# Mutating a minibinder against a plasmid stabilization protein

The target is the plasmid stabilization system protein from Calycomorphotria hydatis.

Target sequence: MSYRVVFTPRAERELDQATDWWSENRDHFQAANWYIGFSDKIYGLADNPLLWPVADENDLVDFEVRQLNYGLSSHPTHRALFTVIEPDVVLVLTIRHLAQHRLTADDLDVTPN

Starting binder: QAEQSALFRILVKLHRELRDALSEDRGDYSEEQRAILAQLLERVKGLFRREGNRRNNGGDDDDEEEEIEEEVEEVEEALAEVLRQ

Structure prediction before any mutation:
Amino acid sequence: MSYRVVFTPRAERELDQATDWWSENRDHFQAANWYIGFSDKIYGLADNPLLWPVADENDLVDFEVRQLNYGLSSHPTHRALFTVIEPDVVLVLTIRHLAQHRLTADDLDVTPN
Amino acid sequence: QAEQSALFRILVKLHRELRDALSEDRGDYSEEQRAILAQLLERVKGLFRREGNRRNNGGDDDDEEEEIEEEVEEVEEALAEVLRQ
């Protein structure tokens, strides 16, 4: 079973912004590797997205929110929050640094604005 | 801080386009076309790393920049050809 992975406009912008952060605050090679690795892991949600844990933010919305963590080393630095829309879509809602505060319902809005 | 390189932006766009083309919703491609798309995706990943390395070294290797730009153009042309079919 394979799902189509779709990013909200917000998640696209956040992935780009985080890549820029790596370029500006670490180095450009780490930025490239981080982007490739995280993007590939997110697109891997096409296979078995329900194996990933439900996020604590699930209390904020009336649909199920799951999370996927990633870092260049064994210590994750970022997470992607996503929801599964049956029969065959994974919607990536937001990309966040793990040190950021708890999200609000507005951060998880599935509407395009 | 240095601005994000134009090549990084192009490579992000190409990576996303290639991933979208390889998805099930774009699955009208033949097995041969899908193999080409997968090969282009790996080339894009390599180019992204090369550009990151080039920028870390001060960004003044004009020969390397030109080689990366030429390969990006080759990937763009090859992708456009697959999408026309």

All structures and outcomes here are computed predictions, plausible but not checked by experiment.

The first variant, R9H/G52W, is a far poorer predicted binder than the starting design, which remains the template for further mutations. The binder's R9, in helix 1, has no stable partner, while G52, in helix 2, grazes the target's H28 and F29. The variant cannot be placed reliably on the target. Tryptophan probably needs more room than glycine leaves, although its effect cannot be separated from that of R9H.

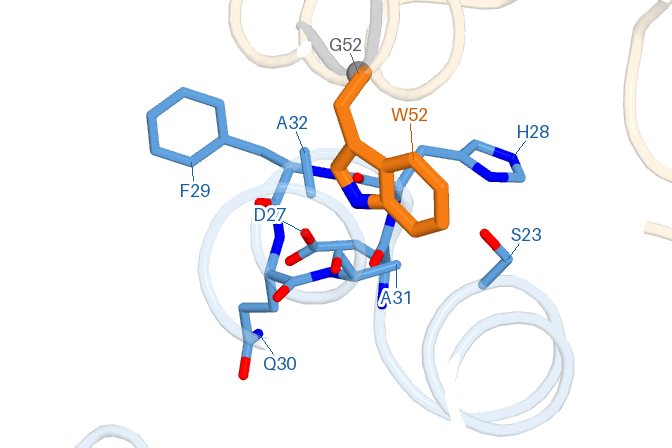
G52W laid onto the earlier pose, with the old residue gray, the new one orange and target residues, including H28 and F29, blue. Dashes in these pictures mark polar contacts in a single prediction; the discussion ignores those that don't recur across predictions.

N56D ranks better and becomes the template. In helix 2, the asparagine hydrogen bonds to the target's D27 and the backbone of H28. Aspartate gives up the D27 bond but still rests against both residues, and its backbone bonding extends to F29. A target helix begins here, and aspartate is well suited to the exposed NH groups at a helix start. That benefit seems to outweigh having another negative charge near D27.

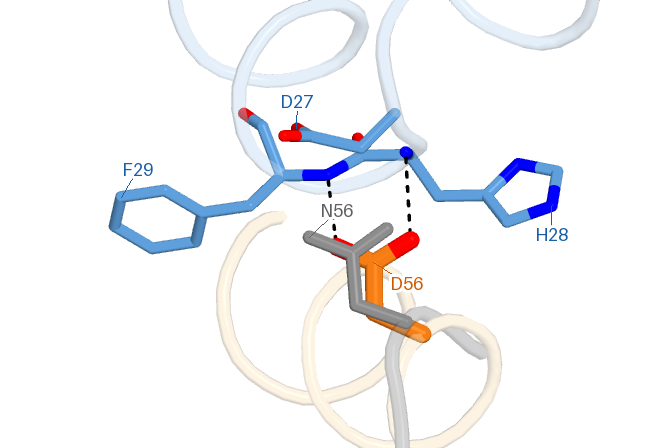
N56D beside the target's D27, H28 and F29.

With R16Y/R26M, the modelled interaction gets much weaker. Salt bridges from R16 in helix 1 to the target's D16, and from the loop residue R26 to its D88, both disappear. Tyrosine only brushes the target's E12 and Y43, and methionine finds no lasting contact. Hydrogen bonds from binder H15 to target D40 and binder D20 to target Y43 also go. Removing positive charges that face acidic residues is a likely cause.

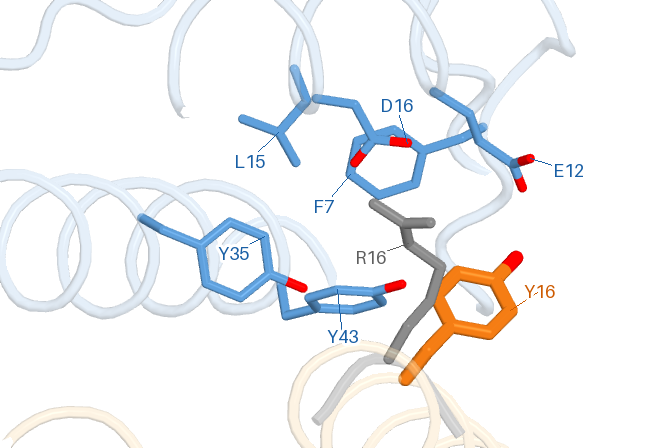
R16Y with target residues including E12, D16 and Y43.

Q4T/H15K is expected to be a weaker binder. In the binder's opening loop, threonine loses the hydrogen bonds that Q4 makes to the target's D20 and S23. In helix 1, H15 lies against target Y35 and hydrogen bonds to D40, whereas lysine bonds to S39 and forms a salt bridge with D40. The new charge pair apparently fails to cover the losses, which include the packing against Y35.

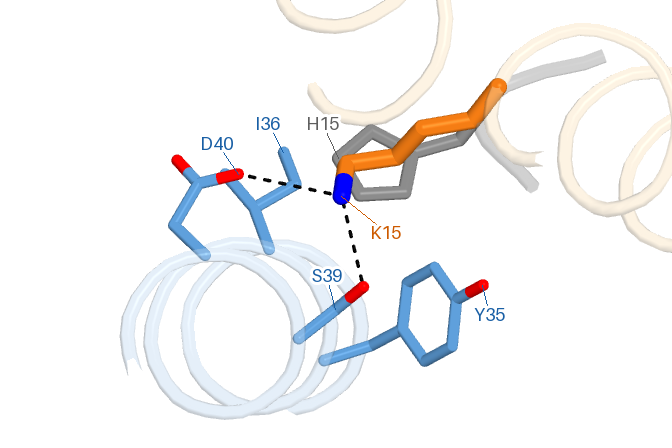
H15K among the target's Y35, I36, S39 and D40.

F48H/R49F ranks far worse. In helix 2, F48 nestles against the target's A32, Y35 and I36, while R49 lies along F29, N33 and I36 and hydrogen bonds to N33. In the variant the binder shifts: histidine leaves Y35 for a spot nearer F29 and N33, and the new phenylalanine makes no consistent contact. A polar ring may suit this greasy patch poorly, but either mutation could drive the shift.

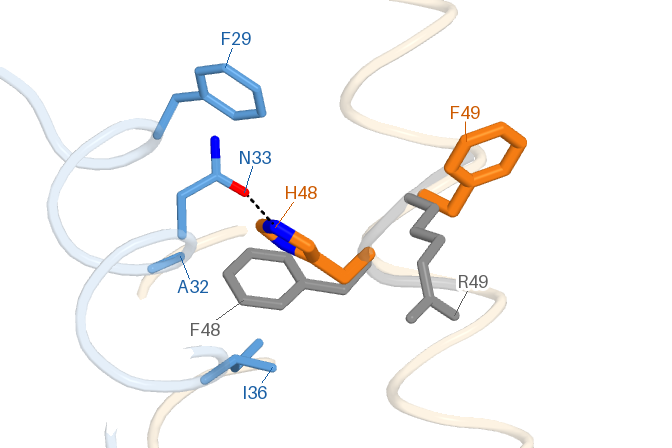
F48H/R49F near the target's F29, A32, N33 and I36, with the old binder laid onto the new pose.

Q4P leaves the modelled interaction about the same and is not kept. Proline cannot reproduce glutamine's hydrogen bonds to the target's D20 and S23, but it sits against both residues. The binder's F8 also gains contact with target A31 and A32, so packing may make up for the missing bonds.

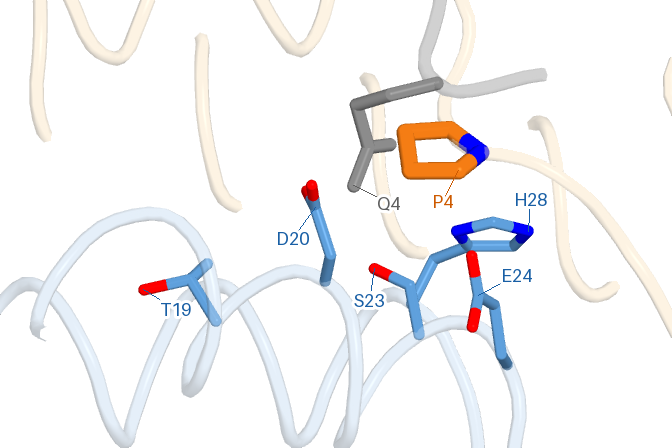
Q4P with target residues including D20 and S23.

A2N also ranks about level with the template, which stays as it is. Neither alanine nor asparagine holds a contact with the target from this spot in the opening loop, so there is probably little to gain or lose.

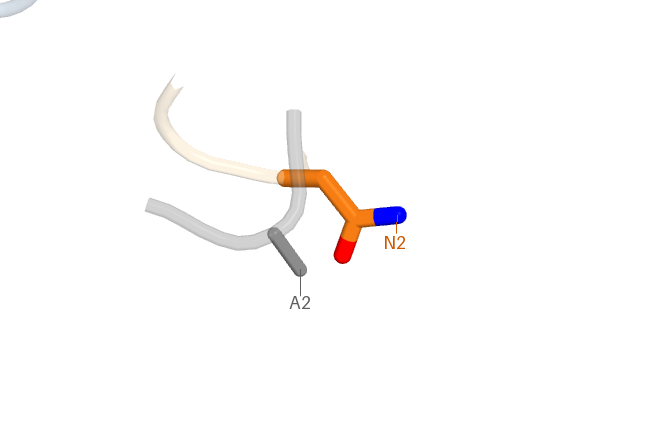
A2N, with no target residue near enough to be drawn.

K45L/F48D is far less likely to bind, by the model, and no reliable complex emerges. In helix 2 of the template, K45 leans on the target's I36 and pairs with D40. Leucine cannot form that salt bridge, and aspartate would put a charge where F48 meets the target's A32, Y35 and I36. Burying an unpaired charge is usually costly, so both mutations are plausible culprits.

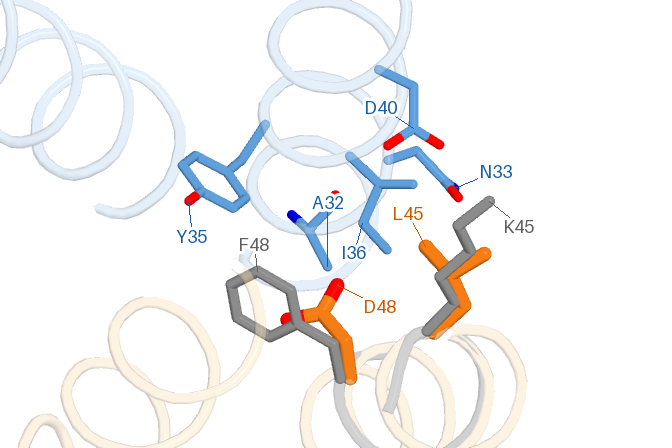
K45L/F48D laid onto the earlier pose, near target residues including Y35, I36 and D40.

F8Y/D56E is a much poorer predicted binder. In helix 1, the ring at position 8 moves from the target's H28 to T19. Glutamate at 56 stays near the negative charge of target D27, yet loses the packing against H28 and the bond to the F29 backbone. Its extra length may spoil the fit at the helix start, though the tyrosine could share the blame.

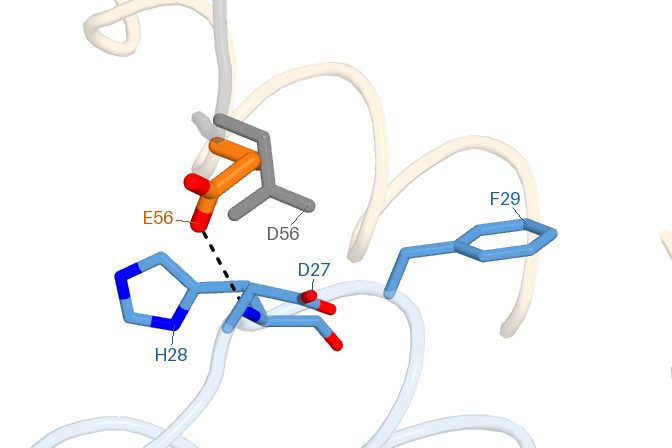
D56E beside the target's D27, H28 and F29.

R19H/R49L is expected to be a stronger binder, and both mutations join N56D in the template. In helix 1, histidine replaces arginine's salt bridge to the target's D40 with a hydrogen bond and stays against Y43. Leucine at 49 drops the hydrogen bond to target N33 but covers A32 as well as F29, N33 and I36. A compact nonpolar side chain plausibly suits that largely hydrophobic surface, but neither mutation is tested alone.

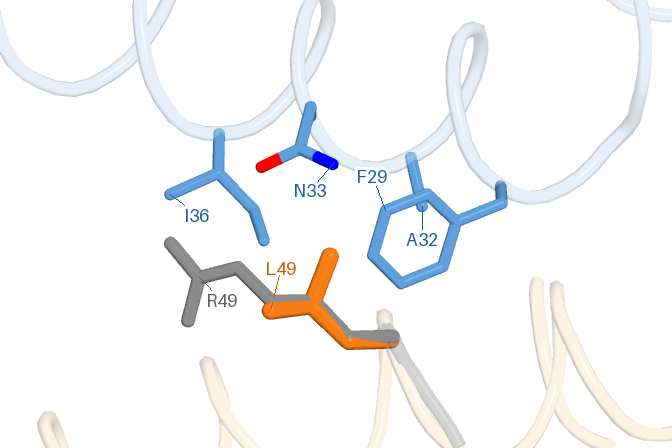
R49L against the target's F29, A32, N33 and I36.

G52Y/R55S ranks far worse than this new template. Serine shortens a helix 2 side chain that rests on the target's H28, and tyrosine adds a ring where glycine just reaches H28 and F29. As with G52W, the model finds no dependable arrangement, which again suggests crowding at position 52.

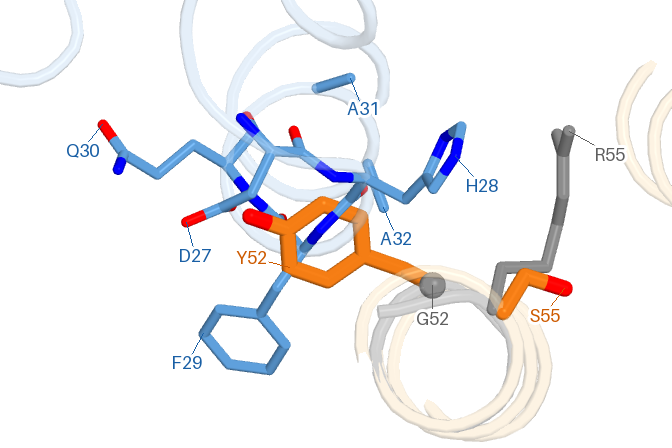
G52Y/R55S laid onto the earlier pose, near target residues D27 through A32.

The modelled interaction gets weaker with F8I/D56T. In the current template F8 touches the target's T19, A32 and Y35, and isoleucine holds none of these contacts. Threonine preserves the bonds to the backbone of target H28 and F29, although it no longer packs against H28. Since those bonds survive, lost packing at either position is a reasonable explanation.

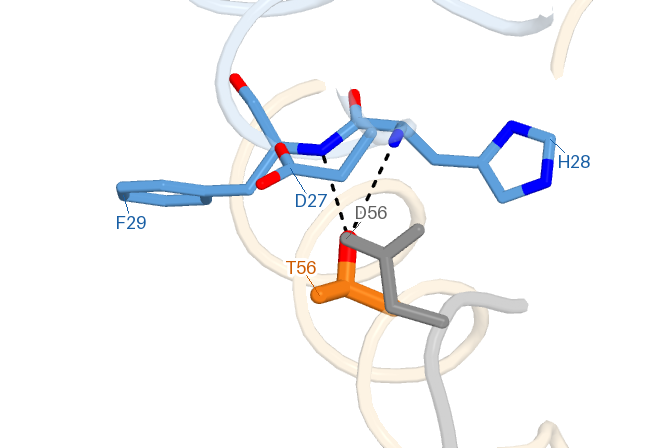
D56T beside the target's D27, H28 and F29.

Q4P, tried again on the updated template, makes little difference to the ranking and is left out. Proline trades the hydrogen bonds to the target's D20 and S23 for simple contact with D20. Elsewhere the binder's F8 loses packing, while its R9 and R16 gain salt bridges to target D20 and D16, respectively. These changes may roughly cancel.

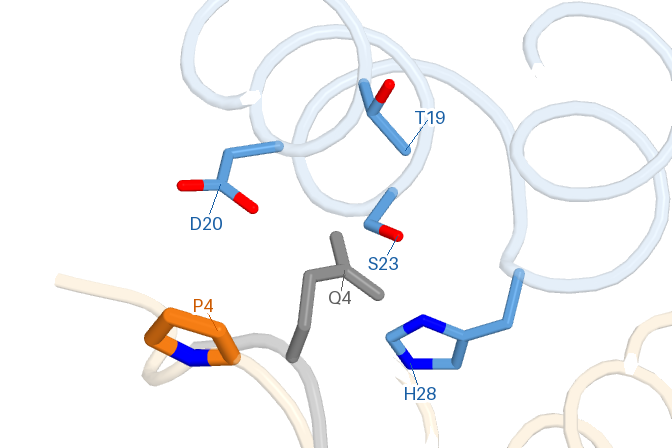
Q4P near the target's T19, D20, S23 and H28.

K45R/L49M is about as likely to bind as the template, by the model, and is not carried forward. Arginine keeps lysine's contact with the target's I36 and its salt bridge to D40. Methionine covers the same target residues as leucine: F29, A32, N33 and I36. Both swaps conserve the chemistry, which fits the unchanged result.

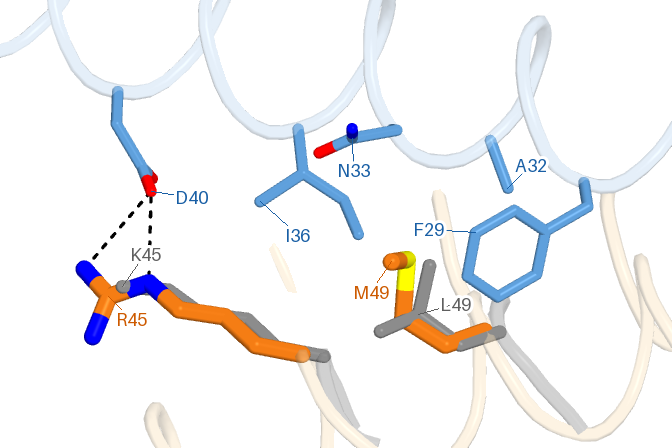
K45R/L49M with the target's F29, A32, N33, I36 and D40.

F48L/L49N ranks about the same too, so the template stands. Leucine at 48 maintains contact with the target's Y35 and I36, suggesting that an aromatic ring is not essential there. Asparagine at 49 keeps only target F29, a retreat that costs surprisingly little. New packing and a hydrogen bond between binder H15 and target Y35 may compensate.

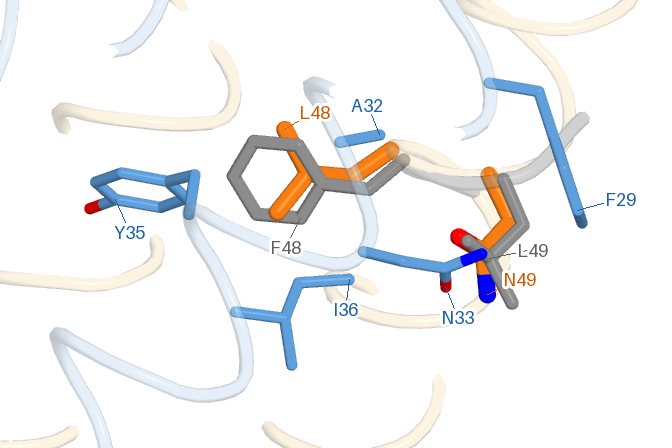
F48L/L49N with the target's F29, A32, N33, Y35 and I36.

E3V/R55L is a better predicted binder and becomes the template. In the opening loop, E3 has no regular partner, whereas valine lightly touches the target's H28. Leucine at 55 rests on H28 just as arginine does, and the binder's F8 now joins it, while V12 and H15 gain contacts with target Y35. More nonpolar surroundings for the H28 ring may help, but the direct changes are small and do not single out either mutation.

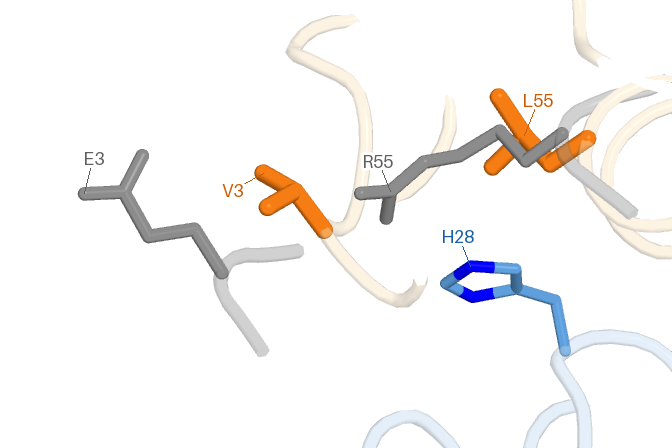
E3V/R55L around the target's H28.

L49I/G52T is less likely to bind, by the model. Threonine makes fuller contact with the target's H28 and F29 than glycine does, but isoleucine retains only F29, letting go of A32, N33 and I36. Asparagine shows a similar loss at 49 without an overall penalty, which casts suspicion on the added bulk at 52. Both new residues also branch close to the backbone, a shape that helices tend to disfavor.

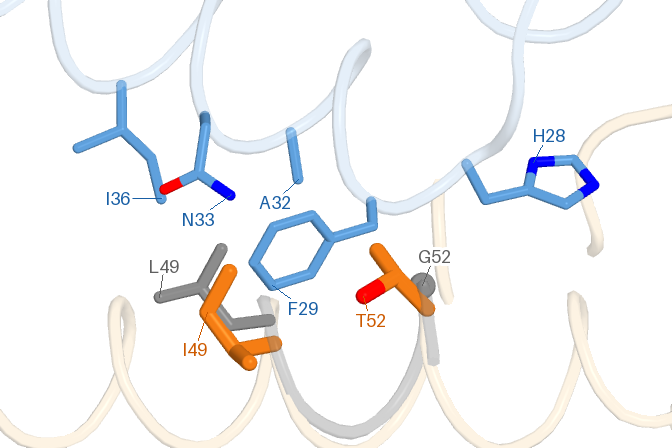
L49I/G52T with the target's H28, F29, A32, N33 and I36.

R16M is expected to be a weaker binder. Arginine forms a salt bridge with the target's D16 and a hydrogen bond with Y35, while methionine instead lies against F7, E12 and Y43. The binder's Q4 also loses its hydrogen bonds. This single mutation suggests that nonpolar contact is a poor substitute for a positive charge beside the target's acidic E12 and D16.

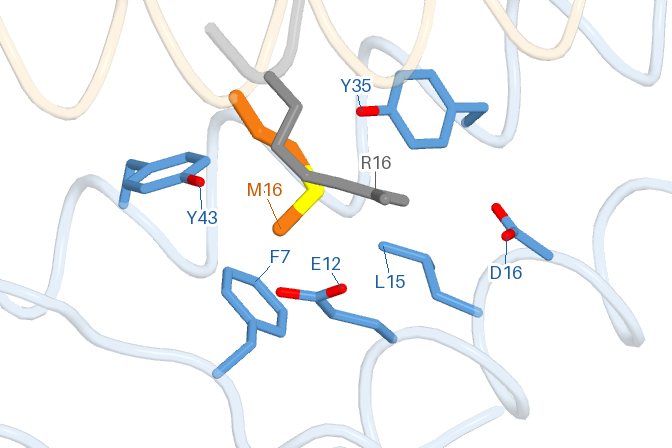
R16M with target residues including F7, E12, D16 and Y43.

The best design overall carries E3V/R19H/R49L/R55L/N56D. It ranks far better than the starting binder, and its interface is predicted with confidence.

Final binder: QAVQSALFRILVKLHRELHDALSEDRGDYSEEQRAILAQLLERVKGLFLREGNRLDNGGDDDDEEEEIEEEVEEVEEALAEVLRQ

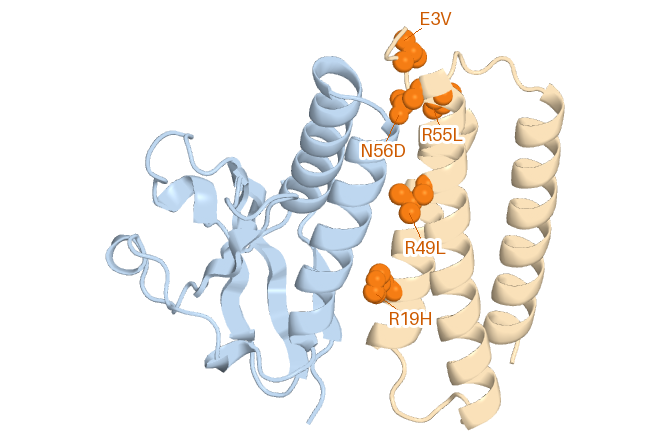
The final complex, with the target pale blue, the binder pale orange and side chains that differ from the start as orange spheres.

The predictions favor a binder that covers the target helix running through H28, F29, A32, Y35 and I36 with mostly nonpolar side chains. The binder's F8, V12, H15, F48, L49 and L55 do that job. Position 48 appears to need a hydrophobic residue, either phenylalanine or leucine, and variants that replace F8 or H15 rank worse. Position 49 is more forgiving, accepting methionine or even asparagine. These preferences come from paired mutations, so they remain inferences.

Around that patch, the model favors polar partners for the target's acidic residues. The binder's R16 pairs with target D16 or E12, and its R26 with D88. Target D40 takes hydrogen bonds from binder H15 and H19 and a salt bridge from lysine or arginine at 45. At the edge, the binder's D20, S23 and E24 meet the target's Y43, V5 and R4, though no variant tests them. Aspartate at binder position 56, bonding to the backbone of target H28 and F29, is the only gain traced to a single mutation.

The predictions argue against removing the charge at binder position 16, putting a polar or charged residue at 48, or lengthening the side chain at 56. They also favor keeping glycine at 52, where the binder passes close to the target's H28 and F29 and every variant with a larger residue ranks worse.